Target, an abasic site processing protein from bacteria: MCGRFTRSTSAETIASVFGVATSQLTPRFNIAPTQTVATILQSPSAPPQLQSLQWGLIPSWAKDPAIGSKLINARAETVNEKPSFRSPFRHRRCLILADGFYEWQQIEGSRKKQPYFMSLQDDRPFAFAGLYDRWQSPEGETLETCTIITTTANELLDPIHERMPVILAPEDYALWLDPDFGNTKDPAAWSKLQSLLDPYPAAQMKAYPVSTTVNSPKNDTPECKQPIGVRDSE

Starting nanobody: EVKLVESGGGLVQPGGSLRLSCAASGSISGLLDTGWYRQTPGKQRDLVADIVGDDYIYYGDSVKGRFTISRDNTKNTVYLQMNSLKPEDTAVYYCYGDENDDGEYWGQGTQVTVSS

A model of the two together, with the target as the first chain:
Amino acid sequence: MCGRFTRSTSAETIASVFGVATSQLTPRFNIAPTQTVATILQSPSAPPQLQSLQWGLIPSWAKDPAIGSKLINARAETVNEKPSFRSPFRHRRCLILADGFYEWQQIEGSRKKQPYFMSLQDDRPFAFAGLYDRWQSPEGETLETCTIITTTANELLDPIHERMPVILAPEDYALWLDPDFGNTKDPAAWSKLQSLLDPYPAAQMKAYPVSTTVNSPKNDTPECKQPIGVRDSE
Amino acid sequence: EVKLVESGGGLVQPGGSLRLSCAASGSISGLLDTGWYRQTPGKQRDLVADIVGDDYIYYGDSVKGRFTISRDNTKNTVYLQMNSLKPEDTAVYYCYGDENDDGEYWGQGTQVTVSS
Repeated sequence: MCGRFTRSTSAETIASVFGVATSQLTPRFNIAPTQTVATILQSPSAPPQLQSLQWGLIPSWAKDPAIGSKLINARAETVNEKPSFRSPFRHRRCLILADGFYEWQQIEGSRKKQPYFMSLQDDRPFAFAGLYDRWQSPEGETLETCTIITTTANELLDPIHERMPVILAPEDYALWLDPDFGNTKDPAAWSKLQSLLDPYPAAQMKAYPVSTTVNSPKNDTPECKQPIGVRDSE
Repeated sequence: EVKLVESGGGLVQPGGSLRLSCAASGSISGLLDTGWYRQTPGKQRDLVADIVGDDYIYYGDSVKGRFTISRDNTKNTVYLQMNSLKPEDTAVYYCYGDENDDGEYWGQGTQVTVSS
């Protein structure tokens, strides 16, 4: 499960990389479930726009919005099958903006876990493949919420954790965001969307261990992604 | 770890009924999804029926109106009542439970054969 990530890159750089107008974005170093996250999504006949969504997808058909706390990830392997994700996969896709994420490696023979930070080799910001839905309360209020699609770990991540978030290649952003692609009942269109959800190439990523400062989601500081190593152990 | 064990499969005539049971070794009330898939030889598996959370029930189009899924949390058991069975319902039926990305649990499968 992908349960923690960063978006610490400047708002100016994010605007340049994604080609969207930005509001002021505060750097984040320890984004956790239930928090608001920066996304890009596209309404029909409109350009892609930056929008804040709550992390934890609440399906439009849910009676109890509490289910959203369990729907922070969607498995790529079943995303077009599961009732919670099928309609969002076909109709309501988004980019979830990030520049790195954490996973906790189980240490054999220990109850302790070692957190690792993963990012692209050049530290550029990227997007997770996301899904969103709109839930309307009985009082008529609308909540827009999202989930991160996950896949099998690549060879960089495999020693650390069995799953990783789907990171989209920049050339795929337009197709992923297109609200009209996949609206047909054409399986070829759904197969094309599915093909974007493979693990990101390990050779273009890096990983390093970090301190347990990140374990508490209250710690939203640059220290969370500070590497530890031989020189830091003295 | 949750272990799932199916029972109730077998041979039945067209128009007949069967009730599948799936007993769990752990609590199923905390799972996100519990339900049934089926697979015929040479085809991809199909989602037959699913209980999502506490109150949402999904049925595949080919079984809607004929099959009923239910859950008994005190017995940690999921049931599939299959009525008006057709030869095309012949498949291996798998019970599953899902903790979203945290874990996915599958039974061994039970054969259902609908044949005159």

The site runs from the target's Trp61 to Arg86, with Met1 alongside. It offers nonpolar surface at Trp61, Ile67, Leu71 and Pro83, and positive charge at Lys70, Arg75, Lys82 and Arg86. None of these binders has been made or assayed; their structures and binding effects are all predictions.

Each mutant is compared with the template, the best design so far. Replaced residues belong to the binder, and the residues they touch to the target. Numbering is sequential, not by an antibody scheme.

In CDR3, Asp102 rests against the target's Met1. How is a mutant with tryptophan in its place predicted to fare?

Result: About equally, so the template stays. The ring also lies against Met1, and its bulk brings no evident benefit.

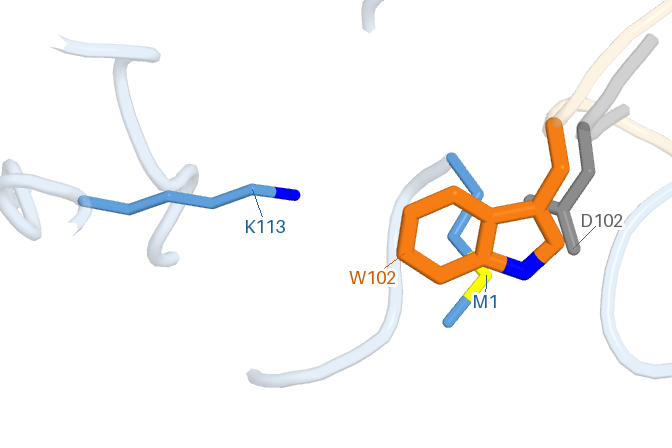
Tryptophan (orange) in place of Asp102 (gray), with target Met1 and Lys113 (blue). These views use one predicted model apiece and draw its polar contacts as dashes; the discussion ignores those that don't recur across predictions.

Asp101 in CDR3 forms salt bridges with target Arg75 and Arg163, hydrogen-bonds to Thr150 and the Met1 backbone, and touches Asn73. Is predicted binding worse with tyrosine in its place?

Result: Yes, it is worse. Tyrosine touches Met1, Lys70 and Ile72 but makes none of those polar bonds. A bulky ring probably suits this spot less than a compact polar group.

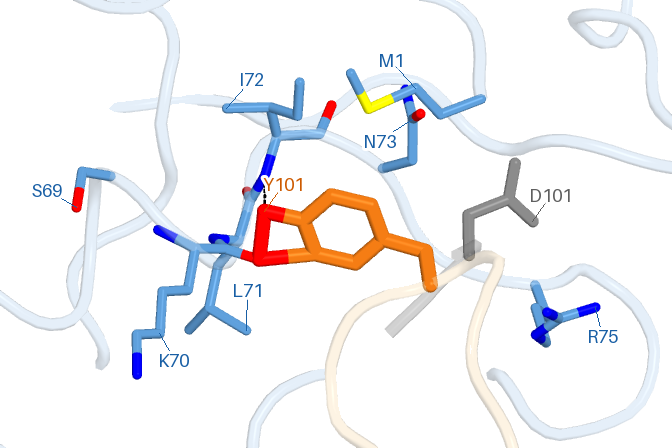
Tyrosine in place of Asp101, near target Met1, Lys70, Ile72 and Arg75.

Gly53 in CDR2 only grazes target Ile67. True or false: serine in its place weakens predicted binding.

Result: False, it strengthens it, and this mutant becomes the template. Serine settles against Ile67, while binder Asp55 gains hydrogen bonds to the backbone of target Lys63 and Asp64. A side chain may fill a gap and steady the loop.

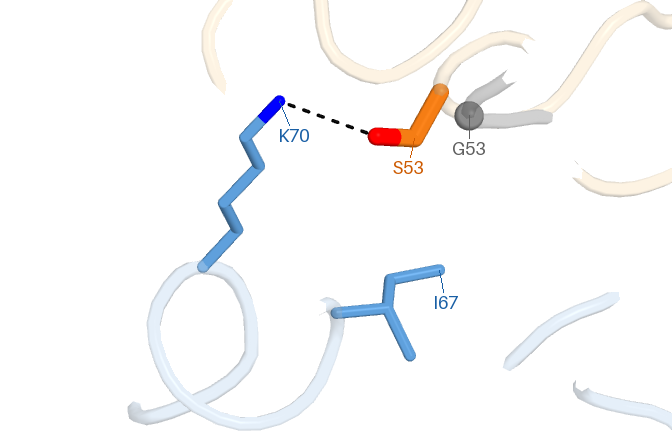
Serine in place of Gly53, near target Ile67 and Lys70.

Tyr58 in CDR2 lies against target Pro83 and hydrogen-bonds to Arg86. Does aspartate in its place tighten or loosen the modelled complex?

Result: It loosens it. Aspartate still touches Pro83 and forms a salt bridge with Arg86, but binder Tyr37, Leu47 and Asp101 lose links to target Glu81, Pro83 and Arg75 respectively. The ring's broad face seems worth more than a charge pair.

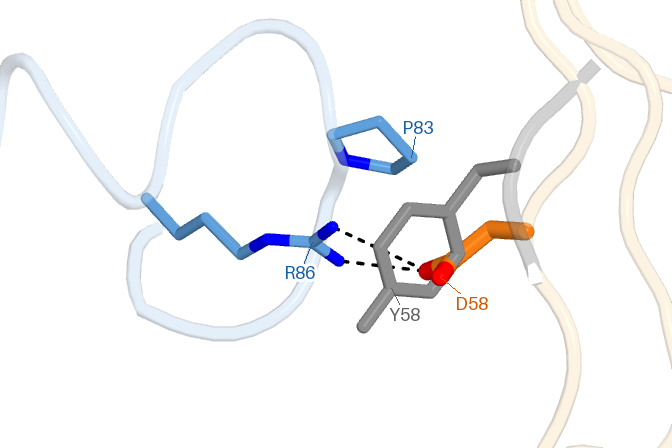
Aspartate in place of Tyr58, near target Pro83 and Arg86.

Asn100 in CDR3 hydrogen-bonds to the backbone of target Lys70. How does leucine in its place fare in the prediction?

Result: Worse. Leucine's backbone bonds to Arg75, but the Lys70 bond goes, as do bonds from binder Asp55 and Asp101 to the target backbone. The amide probably helps anchor the loop, which a hydrocarbon side chain cannot do in the same way.

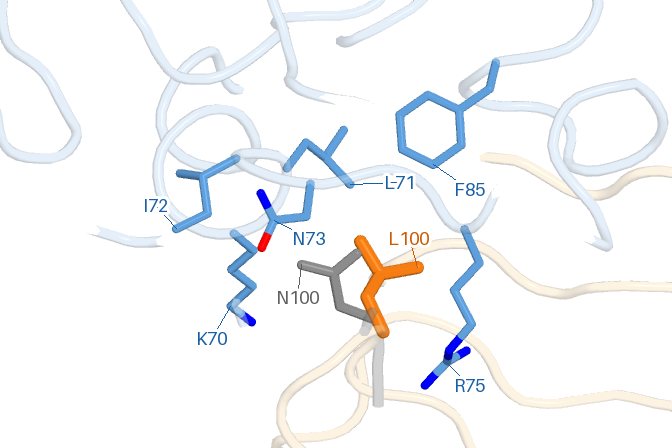
Leucine in place of Asn100, near target Lys70, Leu71, Arg75 and Phe85.

Is the binder predicted to be worse with lysine in place of Tyr58, the CDR2 ring that meets target Pro83 and Arg86?

Result: Yes, far worse. The model finds no reliable arrangement of the complex, so new contacts cannot be read. Losing the ring while bringing positive charge near Arg86 is a plausible cause.

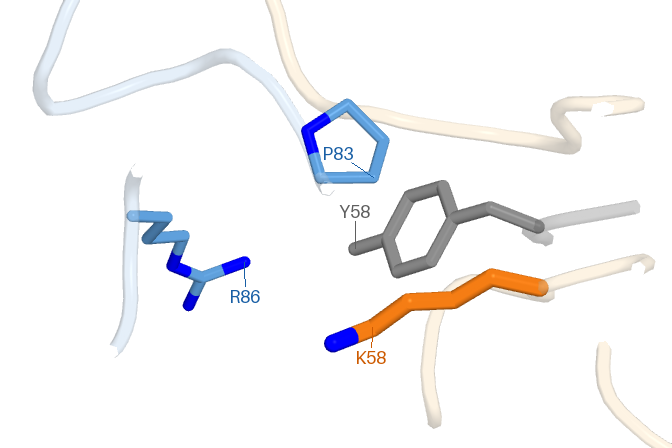
Lysine in place of Tyr58, with target Pro83 and Arg86.

Glu104 in CDR3 brushes target Arg75, Thr78 and Lys82. True or false: aspartate in its place weakens modelled binding.

Result: True. Aspartate gains salt bridges with Arg75 and Lys82, yet binder Asn100 and Asp101 lose their hydrogen bonds to the backbone of target Lys70 and Met1. The shorter acid may pull the loop out of position.

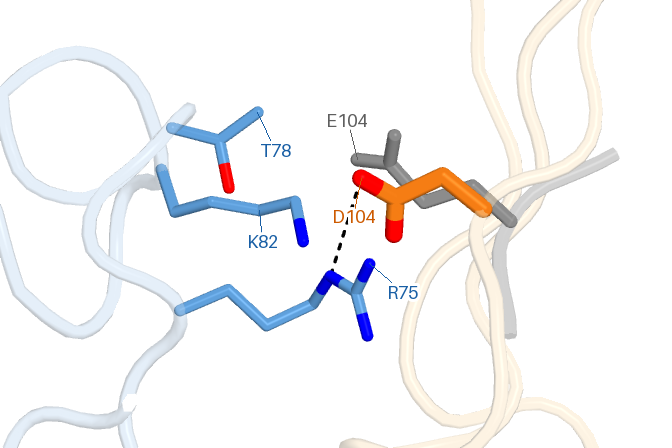
Aspartate in place of Glu104, near target Arg75, Thr78 and Lys82.

Asp55 in CDR2 bonds to the backbone of target Lys63 and Asp64, and Asp102 in CDR3 now just skims Met1. Do valine in place of Asp55 and proline in place of Asp102 together tighten or loosen the computed complex?

Result: They loosen it. Valine finds no lasting contact, proline only grazes Arg75, and binder Asp101 loses its hold on target Asn73, Arg75 and Thr150. Lost hydrogen bonds or a stiffened CDR3 could be responsible; the replacements cannot be judged separately.

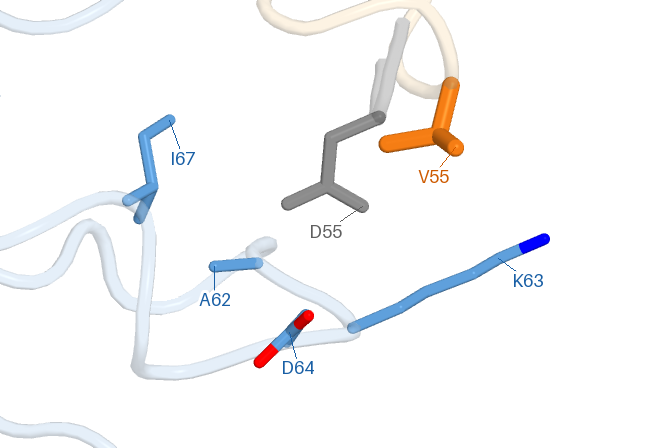
Valine in place of Asp55, near target Lys63, Asp64 and Ile67.

How is glutamate alone in place of Asp55, the partner of target Lys63 and Asp64, expected to fare?

Result: About equally, and the template stays. Glutamate keeps the bond to the Lys63 backbone but not to Asp64, which suggests that the latter is dispensable.

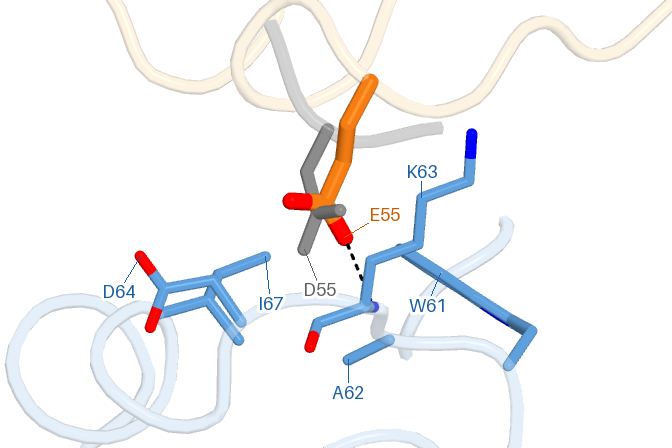
Glutamate in place of Asp55, near target Lys63 and Asp64.

Is predicted binding worse with glutamate in place of Asp102, which lightly touches target Met1?

Result: No, it is about the same, and the replacement is not kept. Glutamate lies more fully against Met1, but as with tryptophan, that contact seems to count for little.

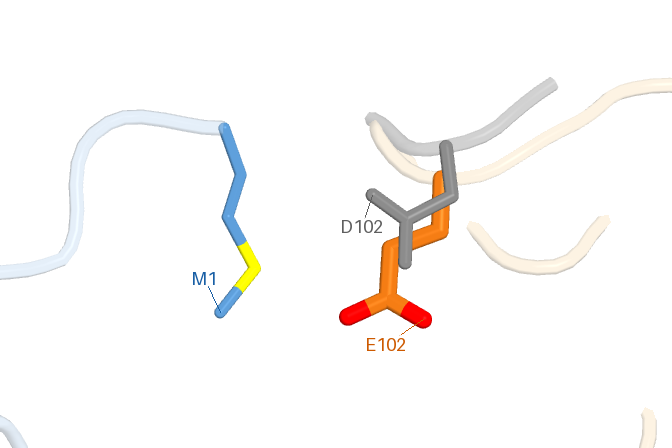
Glutamate in place of Asp102, beside target Met1.

Asp98 in CDR3 forms a salt bridge with target Lys82. True or false: glutamate in its place makes a weaker binder in the model.

Result: True. The bridge survives, but binder Asn100 and Asp101 lose their bonds to the backbone of target Lys70 and Met1. Binder Asp102 gains bonds to target Met1 and His161 while nearing the like charge of Glu162. The extra length probably displaces the loop.

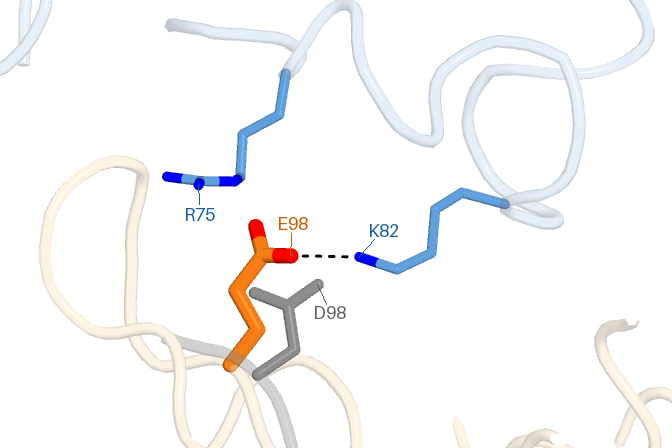
Glutamate in place of Asp98, near target Arg75 and Lys82.

Ser53 in CDR2 sits against target Ile67. Does valine in its place tighten or loosen the modelled complex?

Result: Neither, so serine stays. Valine touches both Ile67 and Lys70, and binder Asp54 bonds to the target's Lys63 backbone as Asp55 lets go. A small side chain appears sufficient, with or without a hydroxyl.

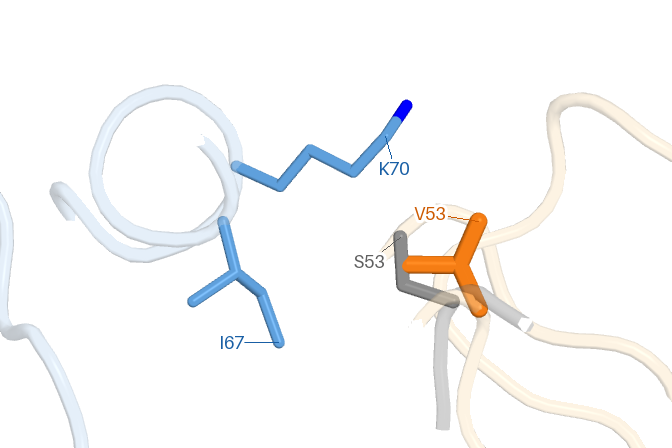
Valine in place of Ser53, near target Ile67 and Lys70.

Leu32 in CDR1 contacts target Lys70 and Leu71, while Glu104 in CDR3 lightly meets Arg75, Thr78 and Lys82. How are valine in place of Leu32 and leucine in place of Glu104 predicted to fare together?

Result: Better, and both enter the template. Valine keeps only Lys70, leucine lies along Arg75, and binder Asp98 adds a salt bridge to that arginine. Binder Tyr58 now rests against target Arg86 without a hydrogen bond, and binder Asn100 loses its bond to Lys70. Leucine may suit the hydrocarbon stem of Arg75, but neither replacement can be credited alone.

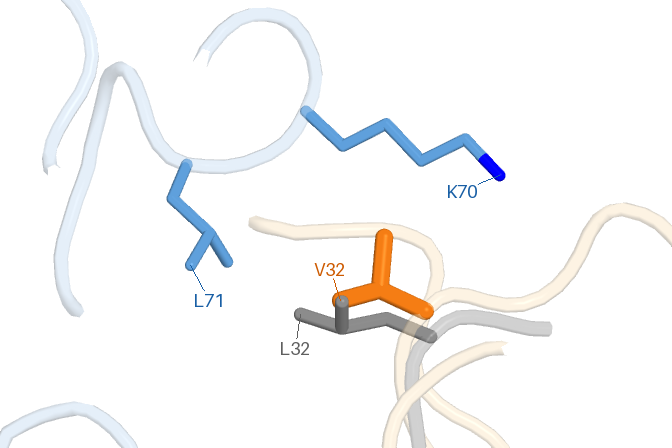
Valine in place of Leu32, near target Lys70 and Leu71.

Asp101 in CDR3 still pairs with target Arg75 and Arg163 and bonds to Met1 and Thr150. Is the binder predicted to be worse with asparagine in its place?

Result: No, it is better, and the replacement is kept. Asparagine gives up the salt bridges and hydrogen-bonds to the backbone of target Ser69, Lys70, Ile72 and Asn73. Binder Asn100 regains target Lys70 and meets Leu71 and Phe85. Unlike a carboxylate, an amide both donates and accepts hydrogen bonds, which probably lets it fit this stretch of backbone.

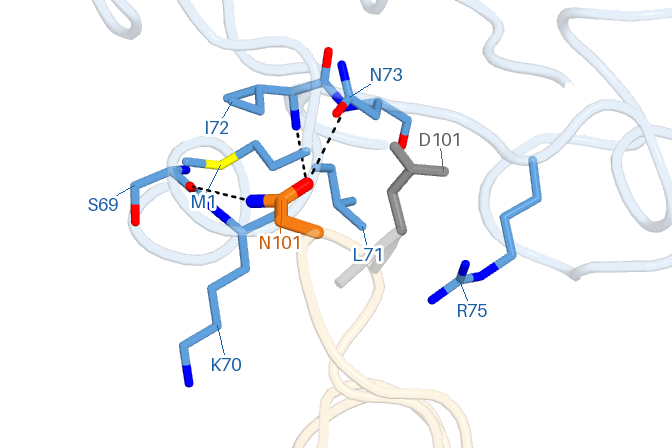
Asparagine in place of Asp101, near target Ser69, Lys70, Ile72 and Asn73.

The best design carries Val32, Ser53, Asn101 and Leu104. It is predicted to bind far better than the starting nanobody, with a confidently modelled interface.

Its sequence: EVKLVESGGGLVQPGGSLRLSCAASGSISGLVDTGWYRQTPGKQRDLVADIVSDDYIYYGDSVKGRFTISRDNTKNTVYLQMNSLKPEDTAVYYCYGDENNDGLYWGQGTQVTVSS

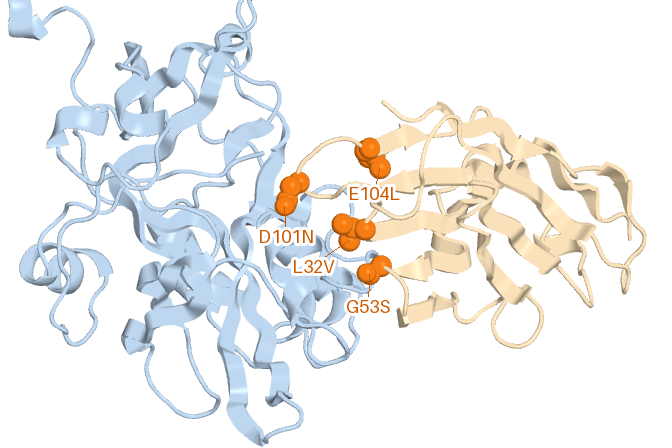
The final complex, with the target pale blue, the binder pale orange and side chains that differ from the start as orange spheres.

For this target, the predictions favor compact amides at binder positions 100 and 101, facing the target backbone from Ser69 to Asn73, and a short acid at 98 for target Arg75 and Lys82. Binder Tyr58 covers target Pro83 and Arg86. Binder Val52 and Tyr56 cover Trp61 and Pro83, and framework Tyr37 and Arg45 hold target Glu81, though these positions remain unvaried. A small side chain is preferred to glycine at binder position 53, and Val32 and Leu104 are favored as a pair. Position 102 tolerates an acid or a large ring.

The predictions argue against aspartate and especially lysine at 58, leucine at 100, tyrosine at 101, glutamate at 98, aspartate at 104, and Val55 combined with Pro102. Although the site is rich in positive charge, a new salt bridge does not reliably help; shape and hydrogen bonds to the target backbone appear to matter more.